A binder for this site on the transcriptional coactivator p15 (PC4) C-terminal domain-containing protein faced two kinds of chemistry. A helix presented hydrophobic side chains among polar ones, while nearby strands offered backbone hydrogen bonds flanked by charges of both signs.

The target sequence was: MDYKIIEELATLSTDSKGRKKKLIKISWYGKEPGYEIRTFDKDGTPLKRAMLTEDEYQELAKFMIGNY

The binder began as this nanobody: QVQLQESGGGLVQAGGSLRLSCAKSGRGVTINMMGWFRQAPGKEREFVAAIFWEGGSANYADSVKGRFTILRDKGMNTAYLQMNSLEPEDTAVYYCAANGYNDRRGKNENFWGQGTQVTVSS

The two are predicted to dock like this:
């Protein structure tokens, strides 16, 4: 296992094939956790990602809770 | 479907404390986050604090760090805002907010409470 998901913070979308995009806190190779927006297939296999800096994560969190 | 109900607002002297509560009711949406915004007269609504529901990670506006604490009780479906060392500048209507994922609709939805007045007198 090359990774450990520390926290699934939010589910952002599900497409017609059952792929889910999530905001997560994750550790790769036992290293310090970081934040990603990552797509998972319907079986839970991780696919493409966008990495976030700490500052980007904090701004995104504020945007998510208050934007409409 | 989701409804948010705030309580705990009121009048308090500067330096005092208040604890706001926000109870979530309704089903069909998986809550990602809950939090508070506030709006003082003549000002734009501003972010105060938010907590990610499952893991409890919290984010705060700089103006309230060290004075306010956001908490949640998943069993009671309730978020709390503990406000200490209140200042007259904290006077505002405080709105509970939530972001959740609606699996049937395939998208995120945002919900707002009706607001509760907090007044801090000098």
């Amino acid at each position: 296992m090359d990774y450990k998901i520390i926290e699934e913070l939010a589910t952002l979308s599900t497409d017609s094939k059952g792929r889910k995009k999530k905001l997560i806190k994750i550790s790769w190779y036992g290293k310090e956790p970081g934040y990603e927006i990552r797509t998972f297939d319907k079986d839970g296999t991780p696919l493409k990602r966008a990495m976030l800096t700490e500052d980007e994560y904090q701004e995104l969190a504020k945007f998510m809770i208050g934007n409409y | 479907q989701v409804q948010l109900q705030e309580s705990g607002g009121g009048l308090v002297q500067a330096g005092g404390s208040l604890r706001l509560s926000c109870a979530k009711s309704g089903r069909g949406v998986t809550i990602n986050m809950m939090g508070w915004f506030r709006q003082a007269p003549g000002k734009e609504r501003e972010f105060v604090a938010a907590i990610f529901w499952e893991g409890g990670s919290a984010n705060y506006a700089d103006s309230v760090k060290g004075r306010f604490t956001i908490l949640r009780d998943k069993g009671m479906n309730t978020a709390y805002l503990q406000m200490n060392s209140l200042e007259p500048e904290d006077t505002a209507v405080y709105y509970c907010a939530a972001n959740g994922y609606n699996d049937r609709r395939g998208k995120n939805e945002n919900f707002w409470g009706q607001g509760t007045q907090v007044t801090v007198s000098s």

All structures and effects on binding here were computed, so they are plausible guesses rather than measurements. Numbering ran sequentially along each chain, without an antibody scheme. Every substitution was made on the binder, starting from the best design so far, called the baseline.

The first design carried E54K in CDR2, where the glutamate had no steady target contact. Versus the baseline, it was predicted to bind better, and K54 was kept. The lysine only grazed target E8, so the gain probably came from a more suitable charge near an acidic stretch of strand.

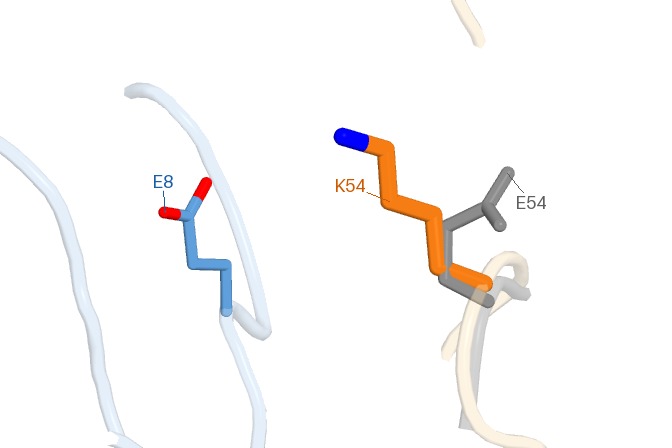
E54K is shown beside target E8, with the old side chain gray, the new one orange and the target blue. Here and below, any dashes link polar atoms that lie close in one sampled model; the text counts only contacts that most of the models share.

S57W replaced a CDR2 serine that hydrogen-bonded to target E7. Predicted affinity fell sharply, and S57 stayed. The variant could not be placed reliably on the target, perhaps because the indole was too bulky for this spot.

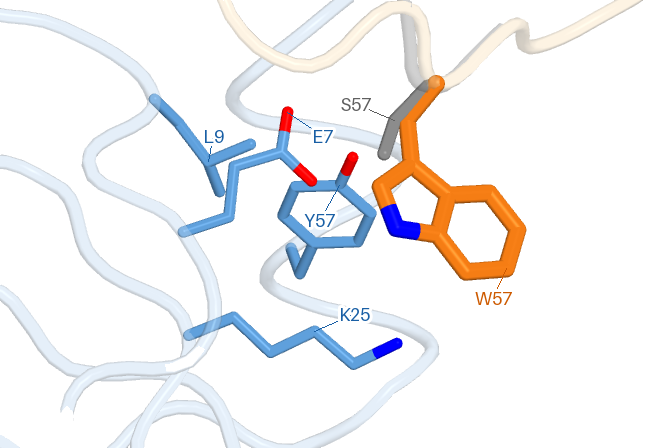
S57W is laid onto the earlier design's pose, near target E7, L9, K25 and Y57.

K54R exchanged the lysine that grazed target E8 for another cation. It seemed to leave modelled complex formation about the same, so K54 remained. Arginine hydrogen-bonded to the backbone of target E8, but charge apparently mattered more than that bond.

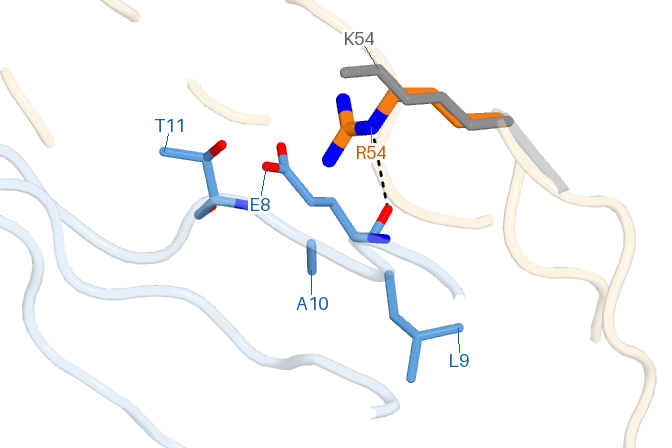
K54R is shown with target E8, L9, A10 and T11.

N99A removed a CDR3 amide that hydrogen-bonded to the backbone of target M64 and lay against M64 and I65. It was predicted to bind worse and was dropped. Alanine touched target I65 and Y68, and binder N108 and N110 also reached Y68. However, binder Y101 and N108 lost hydrogen bonds to target T14 and T11, and binder D103 lost its salt bridge to target K20. The asparagine may therefore have positioned the whole loop.

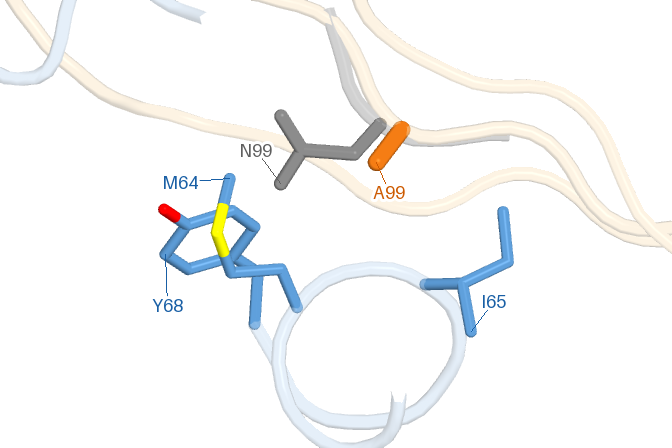
N99A is shown with target M64, I65 and Y68.

A97L enlarged a CDR3 alanine that rested on target I65. Computed affinity decreased greatly, and A97 stayed. No dependable complex emerged, which suggested too little room for leucine.

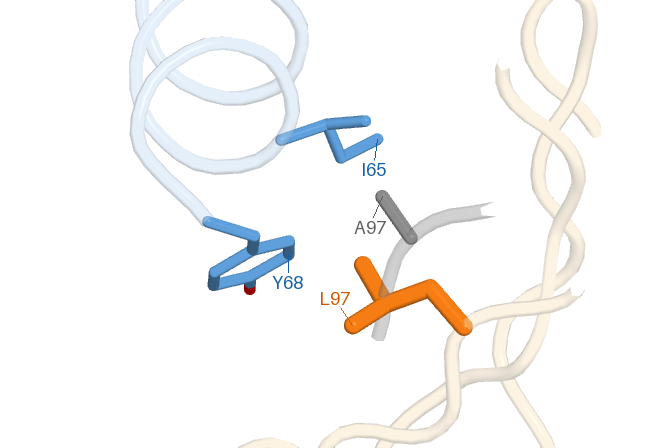
A97L is shown with target I65 and Y68.

K54M/A97G/N108I altered the lysine near target E8, the alanine on target I65, and a CDR3 asparagine that hydrogen-bonded to the target backbone at T11 and touched L12. The set seemed to strongly disfavor modelled complex formation and was discarded. The binding geometry was uncertain, and the removal of a charge, a methyl group and an amide could not be weighed separately.

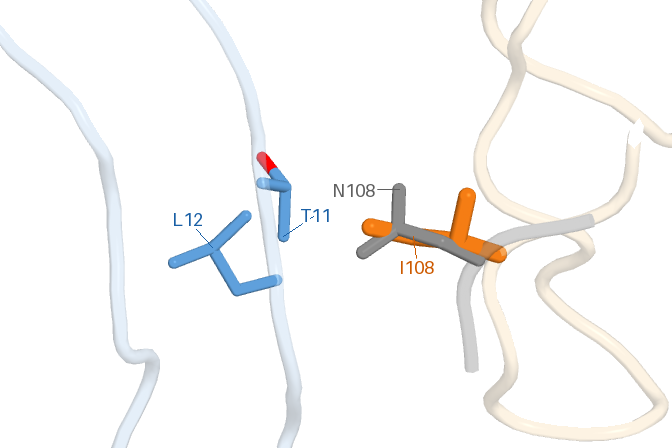
N108I is shown with target T11 and L12.

G56E/N59S/A98R changed a glycine that brushed target E7, an asparagine hydrogen-bonded to target Q58, and an alanine that scarcely reached target I65. It was predicted to bind far worse, so the baseline stood. No reliable arrangement was found. Charge repulsion or crowding could have contributed, but no substitution was isolated.

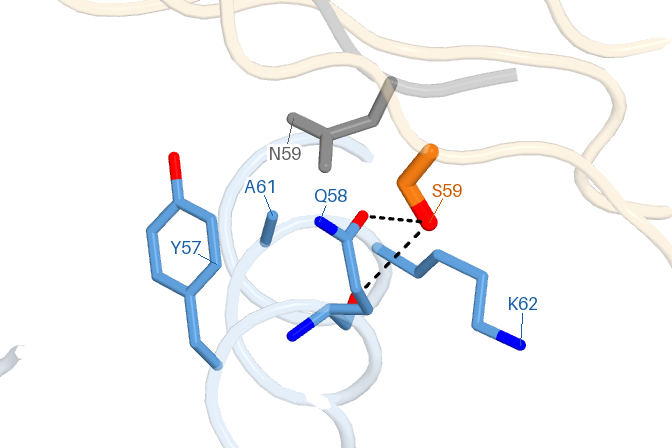
N59S is shown with target Y57, Q58, A61 and K62.

N32D/G55D/N108G involved all three CDRs. Both asparagines had hydrogen-bonded to the backbone of target T11, with N32 also touching target A10 and N108 target L12, while the G55 backbone bonded to target E7. Expected affinity dropped steeply, and none was kept. There was no trustworthy complex to inspect, though adding carboxylates near an acidic strand was one possible cost.

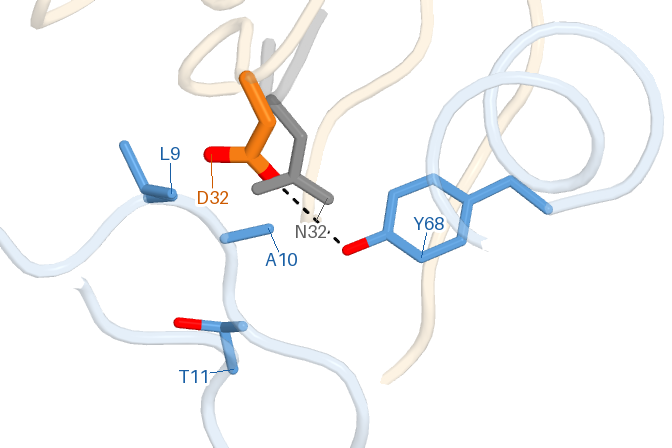
N32D is shown with target L9, A10, T11 and Y68.

F52Y added a hydroxyl to a CDR2 ring nestled among target L9, L23, Y57 and A61. In the prediction it strongly disfavored complex formation, and F52 stayed. The binder's placement became uncertain, possibly because this largely nonpolar pocket could neither fit the hydroxyl nor repay its loss of water.

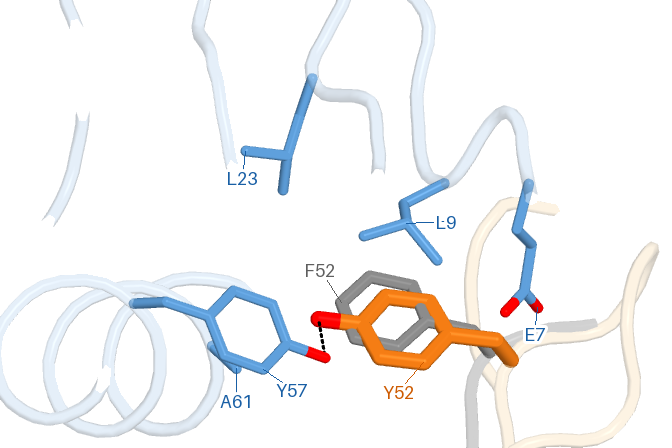
F52Y is shown with target L9, L23, Y57 and A61.

N32Q lengthened the CDR1 amide that touched target A10 and hydrogen-bonded to the backbone of target T11. Versus the baseline, it was predicted to bind far better and was carried forward with K54. Glutamine kept both contacts and also packed against T11. Binder N59 gained a hydrogen bond and packing with target Y57, and binder N108 bonded to the backbone of target L12, although binder N99 lost its packing on target M64. The extra methylene probably let the amide reach the strand while the other loops settled more favorably.

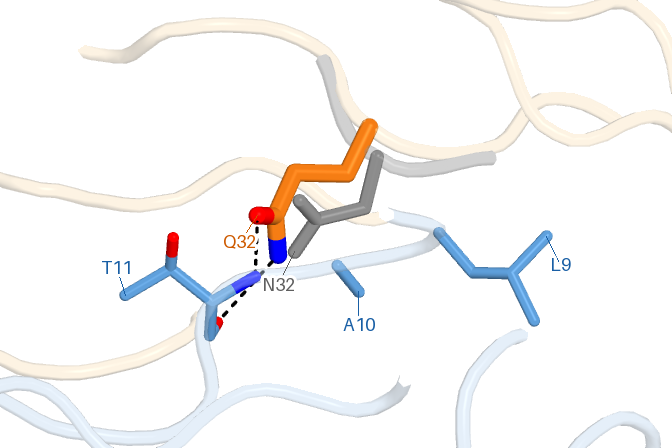
N32Q is shown with target L9, A10 and T11.

R104T replaced a CDR3 arginine with no lasting target contact. Predicted affinity roughly matched the baseline, which was retained. Threonine found no partner either, and binder Q32 lost its packing on target T11 at no evident cost.

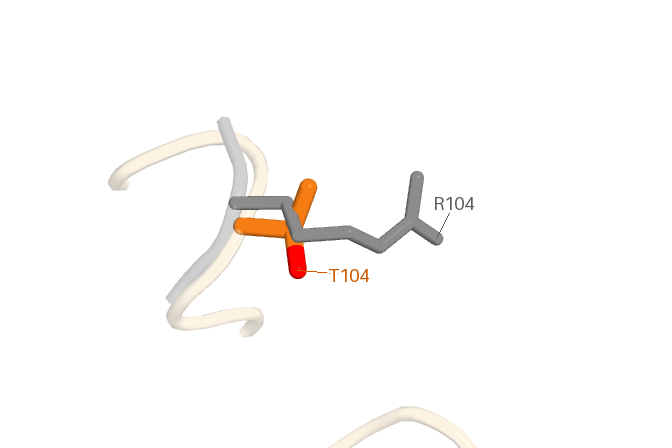
R104T is shown with no target residue close enough to draw.

F52N put a small amide in place of the ring held by target L9, L23, Y57 and A61. It appeared to disfavor modelled complex formation heavily and was rejected. Asparagine touched target L9 and hydrogen-bonded to target Y57, which binder N59 released. Binder K54 gained a salt bridge to target E8, but the new polar bonds presumably could not replace the buried ring.

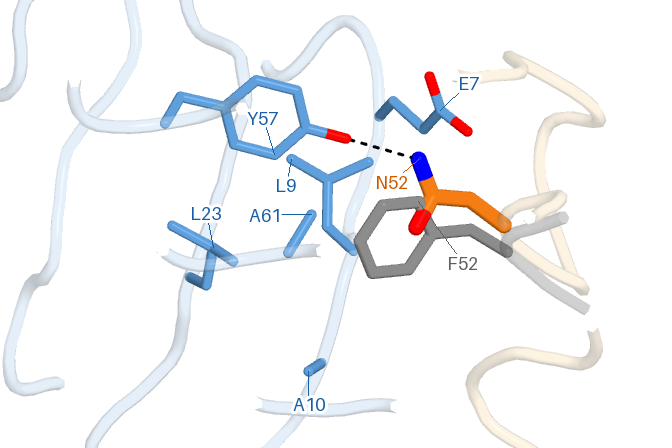
F52N is shown with target L9, L23, Y57 and A61.

G55S gave a side chain to the CDR2 glycine whose backbone bonded to target E7. It was predicted to bind worse, so G55 stayed. Serine both touched and hydrogen-bonded to E7, while binder N59 lost its packing on target Y57. The loop may have preferred a conformation more accessible to glycine.

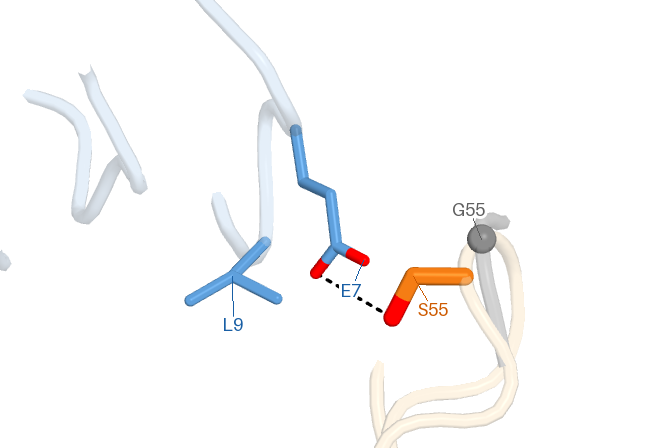
G55S is shown with target E7 and L9.

A50W enlarged a CDR2 alanine lying against target I65. Computed affinity fell far below the baseline, and A50 remained. Tryptophan reached target Y57, A61, K62 and I65, but binder F47 and N59 lost their packing on target I65 and Y57, respectively. It likely gained its contacts by displacing its neighbors.

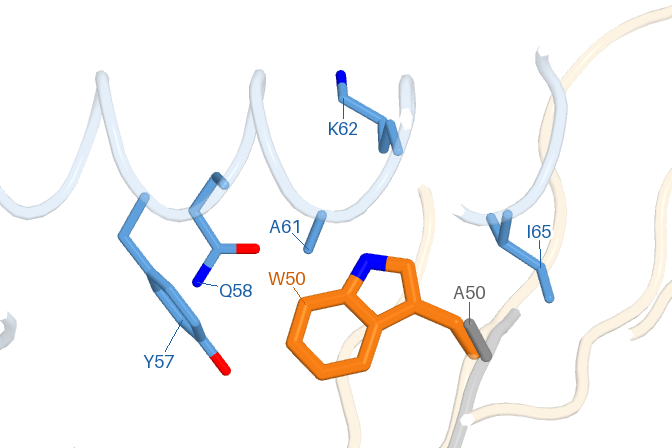
A50W is shown with target Y57, A61, K62 and I65.

M33L/A58P/G106K changed a CDR1 methionine on target A61, M64 and I65, a CDR2 alanine without steady contact, and a CDR3 glycine that skimmed target L12, S13 and T14. The set seemed to favor modelled complex formation and became the baseline. Leucine kept the methionine's partners, proline brushed target Q58, and lysine lay against target T14. Binder F52 extended to target A10 and M64, and the binder's S57 backbone bonded to target Y35. Meanwhile binder Q32 and A50 lost packing on target T11 and I65, and binder G55 lost its bond to target E7. A snugger fit or a stiffer CDR2 might have helped, but no single substitution could be credited.

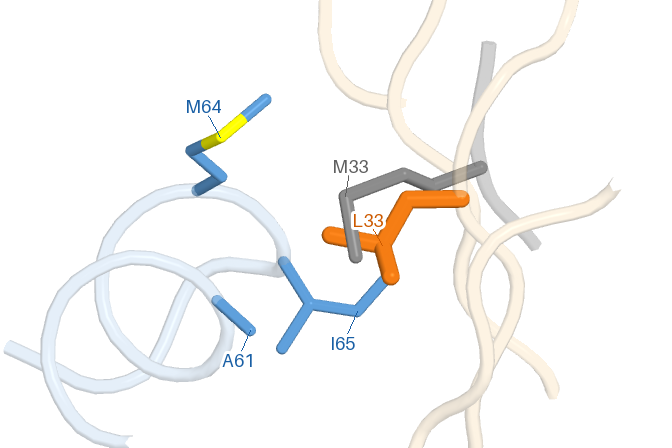
M33L is shown with target A61, M64 and I65.

F52L/N99L/D103F replaced the pocket-filling ring, the amide bonded to the backbone of target M64, and the aspartate paired with target K20. It was predicted to bind far worse and was set aside. No credible placement resulted. Losing the aromatic shape, the hydrogen bond or the salt bridge could each have mattered.

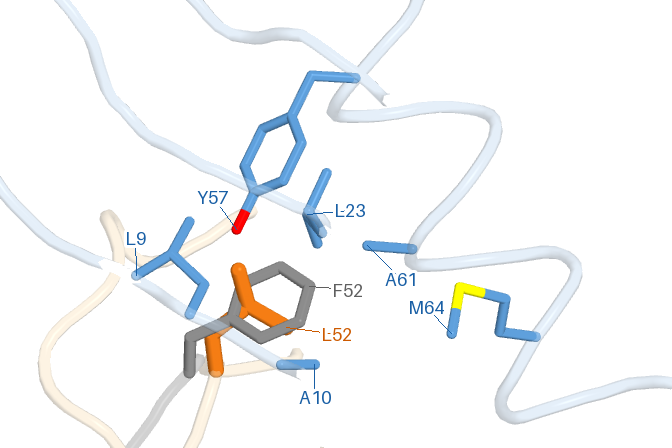
F52L is shown with target L9, A10, L23, Y57, A61 and M64.

F52W/G55S/Y101G changed that same ring, a glycine now just brushing target L9 and Y57, and a CDR3 tyrosine that covered target T11 and S13 and hydrogen-bonded to T14. Predicted affinity decreased greatly, and the baseline held. Tryptophan kept most pocket contacts and hydrogen-bonded to target Y57 but lost A61, while serine made only glancing contact and glycine nothing steady. Binder A50 and N110 gained contacts with target I65 and N67, whereas binder Q32 and S57 lost theirs with target A10 and Y35. Removing the tyrosine plausibly hurt, though its share was not isolated, and G55S had already been unfavorable alone.

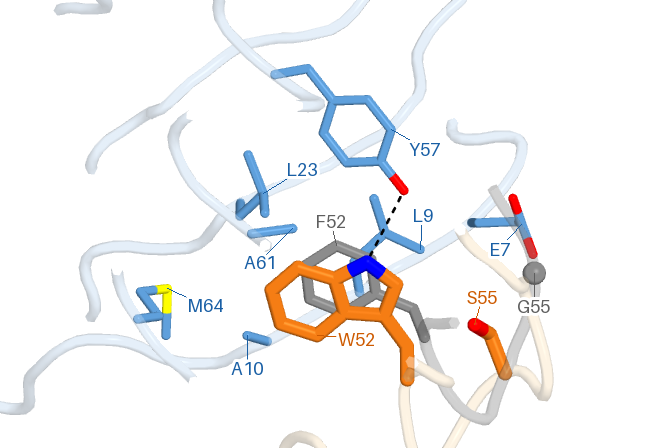
F52W and G55S are shown with target E7, L9, L23, Y57, A61 and M64.

The best design overall carried N32Q/M33L/E54K/A58P/G106K. It was predicted to bind far better than the starting nanobody, through a confidently modelled interface.

Its sequence was: QVQLQESGGGLVQAGGSLRLSCAKSGRGVTIQLMGWFRQAPGKEREFVAAIFWKGGSPNYADSVKGRFTILRDKGMNTAYLQMNSLEPEDTAVYYCAANGYNDRRKKNENFWGQGTQVTVSS

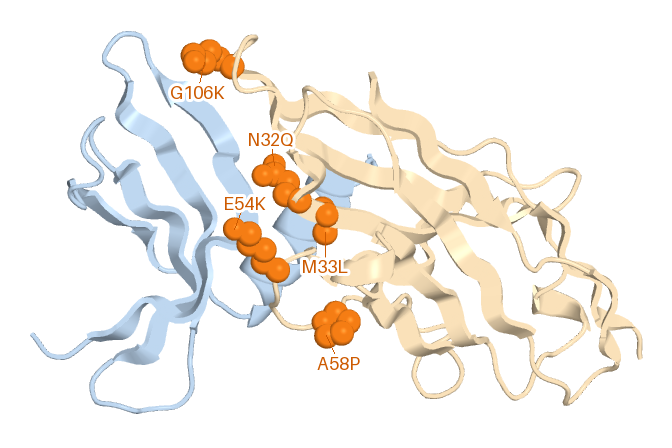
The whole final complex is shown with the target pale blue, the binder pale orange and the side chains that differ from the start as orange spheres.

Taken together, the predictions favored a closely fitted hydrophobic center. Binder F52 sat between the target's strands and helix, where neither tyrosine nor asparagine served. Binder L33, A97 and the framework residues F37 and F47 surrounded target I65. Around this center, the favored design had amides that reached the target backbone: Q32 to T11, N108 to T11 and L12, and N99 and N110 to M64. It also kept binder Y101 against target T14, an acid at 103 opposite target K20, and a cation at 54 near target E8.

The predictions argued against bulk at binder positions 50, 57 and 97, against serine in place of G55, and against stripping the amide from 99. They favored side chains that fitted the available space, since extra contacts alone did not reliably improve expected binding.